# Side-chain changes in a minibinder against a DUF309 protein

The target is a DUF309 domain-containing protein from the Acaryochloridaceae, and the sequence shown may be one domain of it. Its binding site is a mostly helical surface that mixes acidic, polar and nonpolar residues.

Target sequence: MDELPPAFWQGVEEFNQGQYYACHDTLEALWMEATDPPKSLYQGFLQVAVACYHLGNKNWQGAVILLGEGIGRLQSYEPEFAGLDIETFVDVSANLLECLQKHGPEQVAIFSQLVLPAHQQSESASQDVSLMNRLTLLPKITTVE

Starting minibinder, 74 residues: MSEEEREEELVKRFKWIAKRARRAMRNGKITLAKLIVNKLREIQGSANIGKMKEQLEEIEKTLKELEEALKKAE

Backbone model:
């Protein structure tokens, strides 16, 4: 059933822990040797990971461009592929993209907090409210039941 | 898989994605709806090859309706 290699699941773990650059390296290595399917799946997840990395560096344009490109690739794998819940990942990623576009580049610093480790976040952030916002805005790679 | 079965699967996928677009618009998720409509145009391009002539008019009609709805929601 799950035909994806162990290295992919390492990339999933890295993505979900917010280790976006590590996820990029892991998925890029897989992508370079792959054919479709799942070559474009790896590239789609890789692009969203790099988008989140750019967001952490307050690079609004890089985040927006790569979110759009990554979503486009992942849409070919909806609703699910190899046990992965692609539809939910696309939904959450598109919502993040919408929020970035609605607020514009001048407000990127607010969104960059979503991808930072907790020790680097504003000390004024409410734990409950800030945690709920992080859980709903950032995509996570999850499996279907 | 025969050419006919492949074309039927493509139509089924188109219809599923179109339904997803309508739901996104109903729920006010405009960016998602735009991304879905873009994907439908990509699928339509793939369908222009092969023997889907009688379905191409319905596909184009559906896409135009979705695009008009999207403009109103913006």
């Amino acid at each position: 059933m799950d035909e994806l290699p162990p290295a992919f699941w390492q990339g999933v773990e890295e993505f979900n822990q917010g280790q976006y650059y590590a996820c990029h390296d892991t998925l890029e290595a897989l992508w370079m040797e792959a054919t479709d399917p799942p070559k474009s799946l790896y590239q789609g997840f890789l692009q969203v990971a790099v988008a989140c990395y750019h967001l952490g560096n307050k690079n609004w344009q890089g985040a927006v461009i790569l979110l759009g490109e990554g979503i486009g690739r992942l849409q070919s794998y909806e609703p699910e592929f190899a046990g992965l819940d692609i539809e939910t990942f696309v939904d959450v990623s598109a919502n993040l993209l919408e929020c970035l576009q609605k607020h514009g580049p001048e407000q990127v610093a607010i969104f960059s907090q979503l991808v930072l480790p907790a020790h680097q976040q504003s000390e004024s952030a409410s734990q409950d409210v800030s945690l709920m916002n992080r859980l709903t805005l950032l995509p996570k790679i999850t499996t279907v039941e | 898989m025969s050419e006919e079965e492949r074309e039927e699967e493509l139509v089924k996928r188109f219809k599923w994605i179109a339904k997803r677009a309508r739901r996104a618009m109903r729920n006010g998720k405009i960016t998602l709806a735009k991304l879905i409509v873009n994907k439908l145009r990509e699928i339509q391009g793939s369908a222009n090859i092969g023997k889907m002539k009688e379905q191409l008019e319905e596909i184009e009609k559906t896409l135009k309706e979705l695009e008009e709805a999207l403009k109103k929601a913006e």

Helix 1 of the binder faces an acidic patch. Its R20 forms salt bridges with target E78, E87 and D91, and its R23 pairs with target E87. Binder W16 rests against target loop residues E78 and P79, while binder R13 hydrogen-bonds to the target backbone at Q75 and E78. On binder helix 2, T31 meets target L97 and E98, L32 meets target A94, L35 meets target I71 and Q75, and K39 reaches target G72, Q75 and S76.

All structures and outcomes here are computed predictions, with no laboratory measurement behind them. Each mutant is made from and compared with the reference, the best design so far, which is initially the starting sequence. Changes are always in the binder.

## Mutant 1: R13->F and T31->N

Under R13->F and T31->N, the predicted affinity moves sharply downward. The mutant has no reliable placement, so only the old contacts can guide an explanation. Phenylalanine cannot donate arginine's hydrogen bonds to the target backbone, and asparagine may fit less well against target L97. Either could be responsible, and neither is kept.

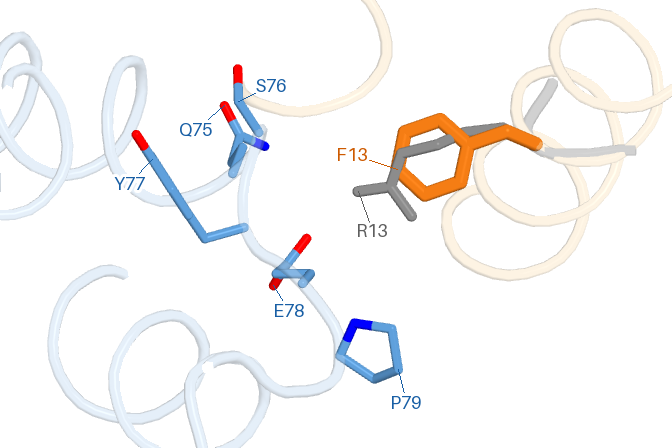
R13->F overlaid on the earlier pose near target Q75 and E78, with the old side chain gray, the new one orange and target residues blue. The close-ups each come from a single predicted structure, whose polar contacts are dashed; the description keeps to bonds found in a majority of the models.

## Mutant 2: T31->I and L35->A

Predicted engagement of the target by the T31->I, L35->A mutant wanes greatly, and no convincing complex emerges. Alanine is probably too short to reach target I71 as leucine does, while isoleucine adds bulk beside target L97 and E98. The reference stands.

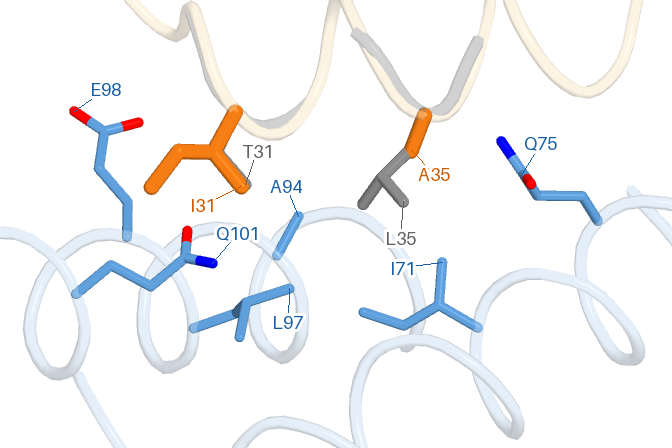
T31->I and L35->A superimposed on the earlier pose, with target I71, Q75, L97 and E98.

## Mutant 3: R13->N and I36->L

The changes are R13->N and I36->L, and the modelled hold on the target is far looser. The binder's position becomes uncertain. In the reference, I36 only grazes target Q75, so the likelier cause is that asparagine cannot span the distance to the target backbone. Both changes are dropped.

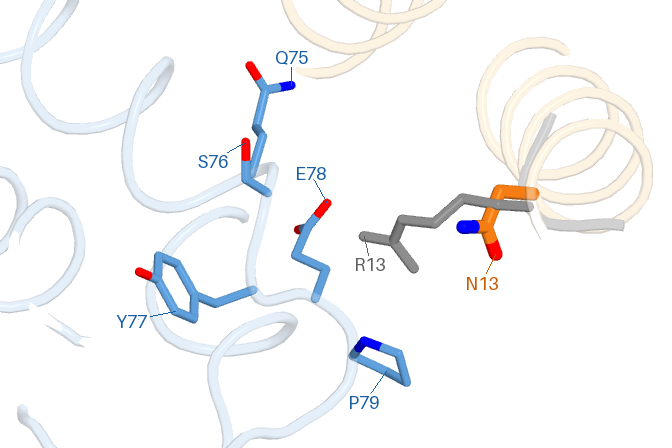
R13->N placed on the earlier pose beside target Q75, S76 and E78.

## Mutant 4: R20->E and K39->H

With R20->E and K39->H, computed affinity falls steeply, leaving no dependable pose. Glutamate would put a negative charge among target E78, E87 and D91, presumably turning attraction into repulsion. Histidine may also fall short of lysine's hydrogen bonds to target G72 and S76. The reference is unchanged.

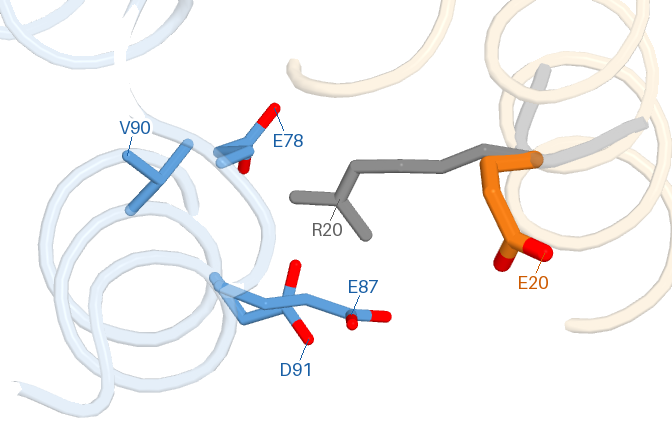
R20->E overlaid on the earlier pose among target E78, E87 and D91.

## Mutant 5: K34->R and Q44->K

Engagement by the K34->R, Q44->K mutant is predicted to intensify. Neither helix 2 position makes a lasting target contact before or after, although binder R13 gains a hydrogen bond to the backbone of target S76. Extra positive charge may suit the acidic site, but the contacts give no direct explanation. This mutant becomes the reference.

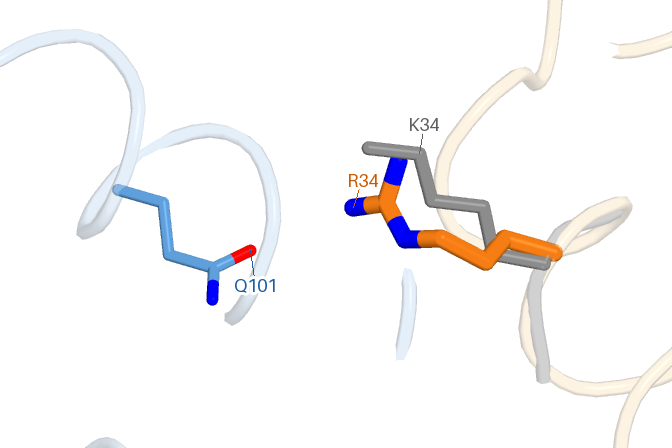
K34->R shown with target Q101.

## Mutant 6: W16->R and E57->D

The changes W16->R and E57->D make the predicted hold far looser. Arginine at 16 still touches target P79 and adds a salt bridge to target E87, but loses tryptophan's packing against target E78. Binder R13 also loses its hydrogen bonds to the target backbone. Position 57, on helix 3, has no regular contact either way, which suggests that the broad indole ring helps seat helix 1. Neither change is retained.

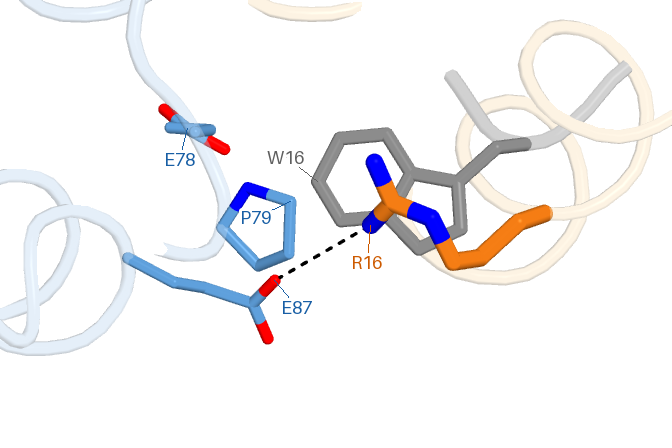
W16->R beside target E78, P79 and E87.

## Mutant 7: M25->L and T31->V

Under M25->L and T31->V, the expected affinity moves upward. Valine replaces threonine's hydroxyl with a methyl group, giving up a side-chain hydrogen bond to target E98. It keeps the backbone bond to that residue and the packing against target L97 and E98. A small nonpolar group may suit this spot, although position 25, on helix 1 and without steady target contact, could also contribute. Both changes enter the reference.

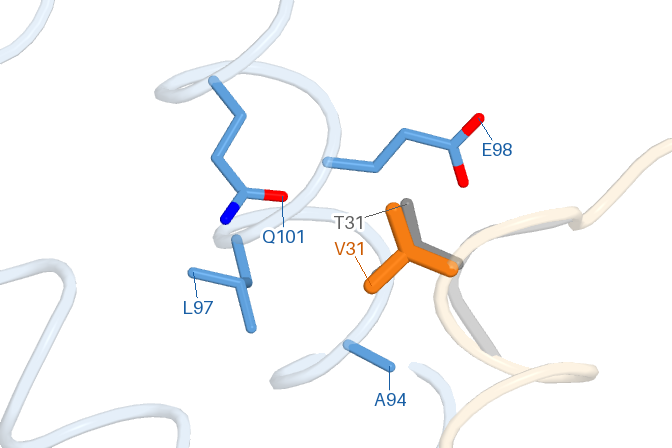
T31->V with target A94, L97, E98 and Q101.

## Mutant 8: R13->Y and W16->H

Modelled engagement by the R13->Y, W16->H mutant wanes. Tyrosine keeps a hydrogen bond to the target backbone at Q75 but loses those at S76 and E78. Histidine exchanges tryptophan's packing for a hydrogen bond to target E87, and the backbone bond to target E98 shifts from binder V31 to I30. The new bonds apparently do not repay the losses, and the reference stays.

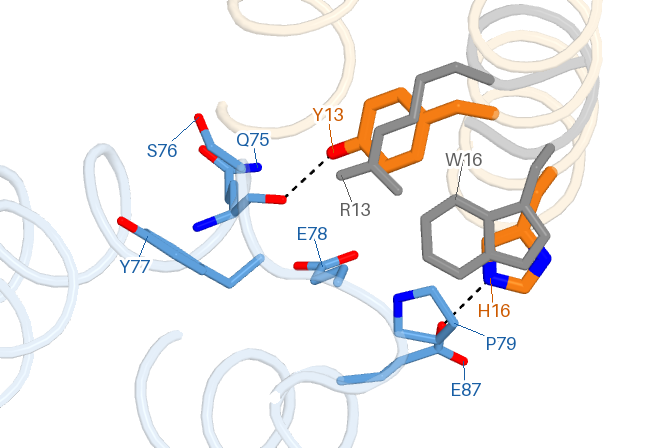
R13->Y and W16->H near target Q75, S76, E78, P79 and E87.

## Mutant 9: W16->K and I30->V

The changes are W16->K and I30->V, and the computed hold is much looser, with no trustworthy arrangement of the pair. Binder I30 only brushes target E98 in the reference. The larger loss is probably at 16, where flexible lysine offers no flat face to target E78 and P79. Both are discarded.

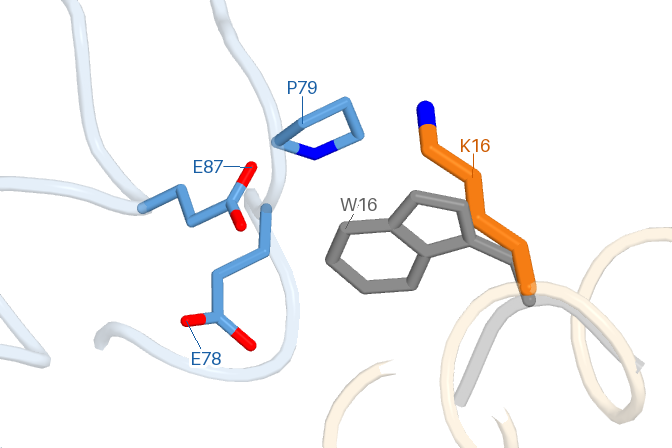
W16->K superimposed on the earlier pose, with target E78, P79 and E87.

## Mutant 10: I17->L and M52->K

With I17->L and M52->K, predicted affinity rises. On helix 1, L17 comes just within reach of target E78, where isoleucine has no stable contact, while loop position 52 stays out of the interface. Binder R13 gains packing against target S76, but the backbone bonds from binder V31 to target E98 and from binder L35 to target Q75 disappear. This mixed exchange does not clearly explain the gain. The mutant becomes the reference.

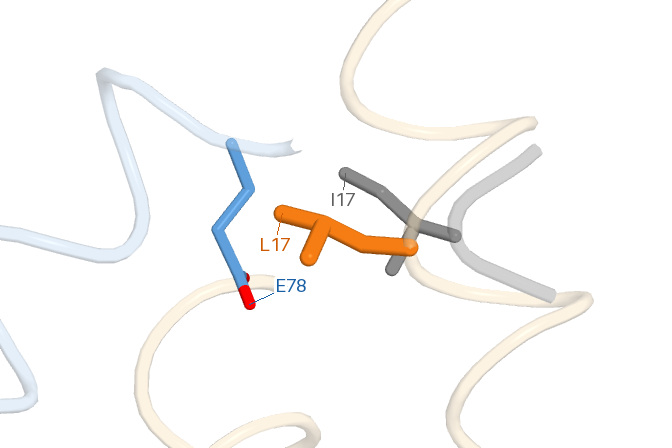
I17->L next to target E78.

## Mutant 11: K29->E and K39->S

Engagement by the K29->E, K39->S mutant is expected to weaken greatly, and its placement is unresolved. Serine is probably too short to reproduce lysine's contacts with target G72 and Q75. Loop residue 29 lightly touches target N95 and E98 in the reference, so glutamate there may meet repulsion. Neither change goes forward.

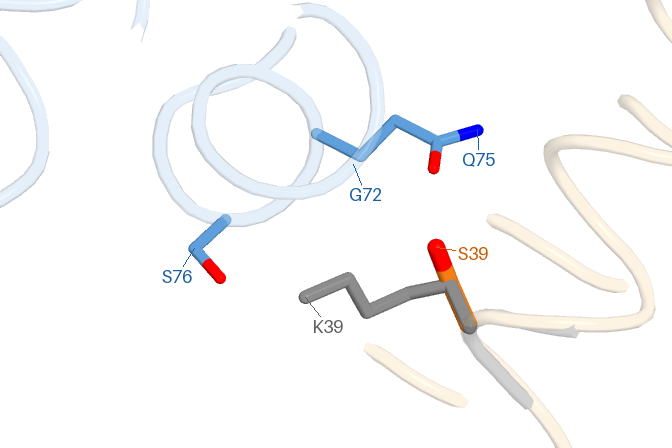
K39->S laid onto the earlier pose near target G72, Q75 and S76.

## Mutant 12: A47->G and K64->N

The changes A47->G and K64->N leave the predicted hold about as tight as before. Position 47 lies in a loop and position 64 on helix 3, and neither consistently touches the target in either design, which fits the neutral result. The reference keeps A47 and K64.

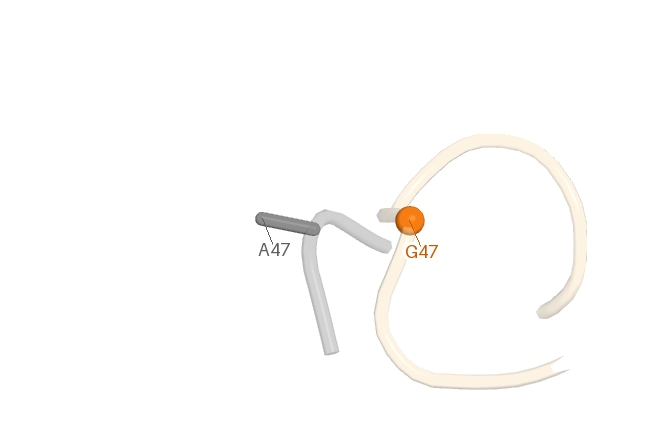
A47->G, with no target residue near enough to be drawn.

## Mutant 13: L17->F and R20->N

Under L17->F and R20->N, modelled affinity drops far, and no credible pose remains. Neutral asparagine cannot replace the salt bridges to target E78, E87 and D91. Phenylalanine may also crowd the area around target E78. The reference is retained.

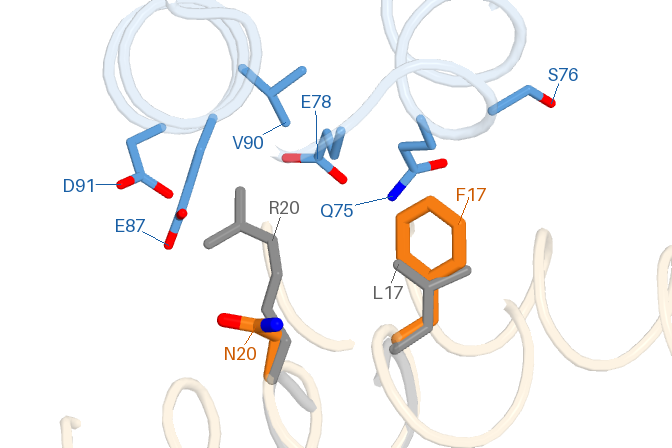
L17->F and R20->N overlaid on the earlier pose, with target E78, E87 and D91.

## Mutant 14: R13->D and I36->N

Computed engagement by the R13->D, I36->N mutant fades severely, without a well-defined complex. Aspartate cannot donate arginine's hydrogen bonds and would bring negative charge near target E78. Binder I36 has little target contact, though a polar replacement might disturb the binder's own packing. Both changes are set aside.

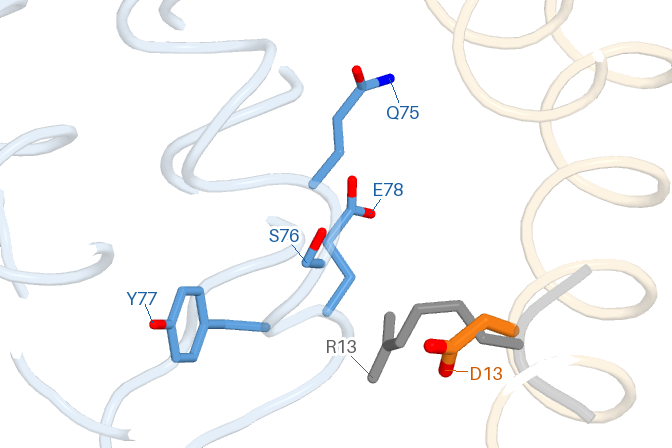
R13->D beside target Q75, S76, Y77 and E78.

## Mutant 15: R13->W and R20->Y

The changes are R13->W and R20->Y, and the expected hold is far looser. The mutant cannot be placed with confidence. Both replacements are large, but bulk seems a poor substitute for guanidinium groups that bond to the target backbone and pair with its carboxylates. The reference stands.

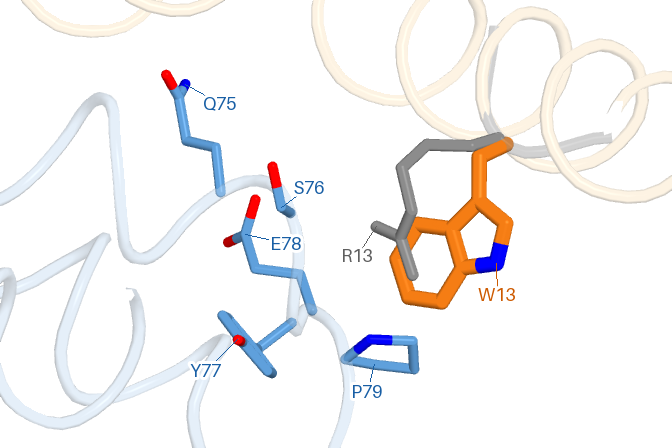
R13->W placed on the earlier pose near target Q75, S76 and E78.

## Mutant 16: K29->V and V31->E

With K29->V and V31->E, predicted affinity moves steeply downward and the binding geometry is uncertain. Glutamate at 31 would face nonpolar L97 and acidic E98 on the target, a likely mismatch with both. Valine at 29 also removes a nearby positive charge. Neither is kept.

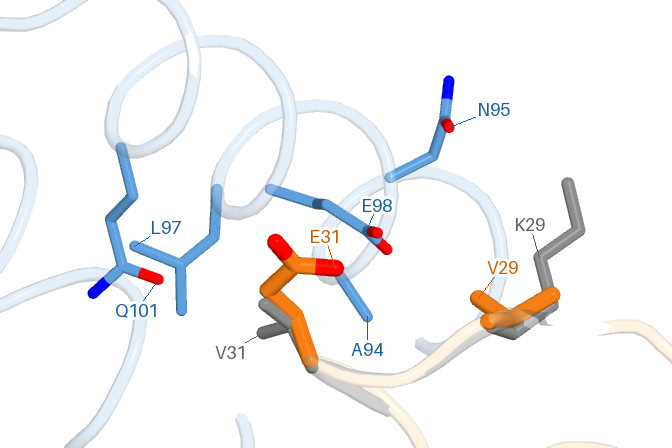
K29->V and V31->E superimposed on the earlier pose, with target N95, L97 and E98.

## Mutant 17: W16->K and V31->I

Engagement by the W16->K, V31->I mutant is predicted to wane greatly, with no reliable pose. Lysine removes the ring that lies against target E78, P79 and E87 in the reference, and isoleucine may be too large beside target L97. Each residue also appears in an earlier, much weaker mutant, but never alone, so their effects cannot be separated. The reference is unchanged.

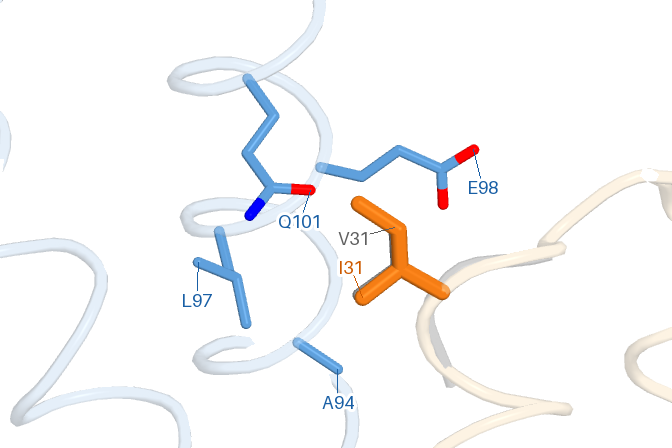
V31->I with target A94, L97, E98 and Q101.

## What the target wants from a binder

The best design overall is mutant 10, which carries I17->L, M25->L, T31->V, K34->R, Q44->K and M52->K. Its interface is confidently modelled, and its predicted binding is far better than that of the start.

Final sequence: MSEEEREEELVKRFKWLAKRARRALRNGKIVLARLIVNKLREIKGSANIGKKKEQLEEIEKTLKELEEALKKAE

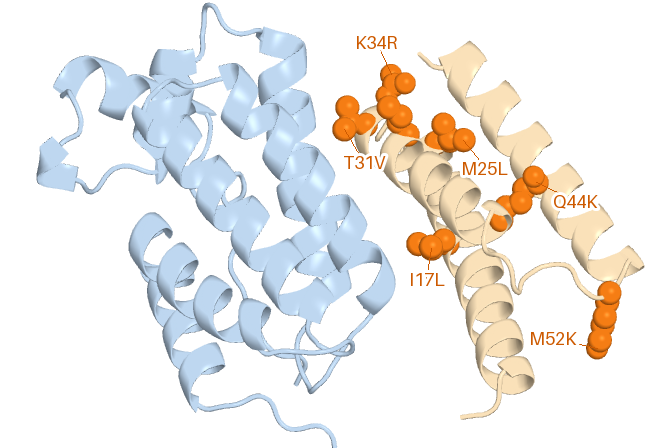
The whole final complex, with the target pale blue, the binder pale orange and side chains that differ from the start as orange spheres.

Because the changes come in pairs, preferences at single positions are inferences. On binder helix 1, the predictions favor arginine at 13 to bond with the target backbone at Q75, S76 and E78, tryptophan at 16 to cover target E78, P79 and E87, and arginine at 20 to pair with target E78, E87 and D91. On helix 2, they favor a compact valine at 31 against target L97 and E98, leucine at 35 against target I71, and a long lysine at 39 reaching target G72 and Q75. Binder R23 and L32 also contact the target, but are never varied.

The predictions disfavor acidic residues facing the target's carboxylates, shorter or aromatic replacements for R13 and R20, and trading the tryptophan ring for a polar contact. The predicted gains come from mutants that preserve these central side chains while making conservative substitutions or adding positive charge outside the interface.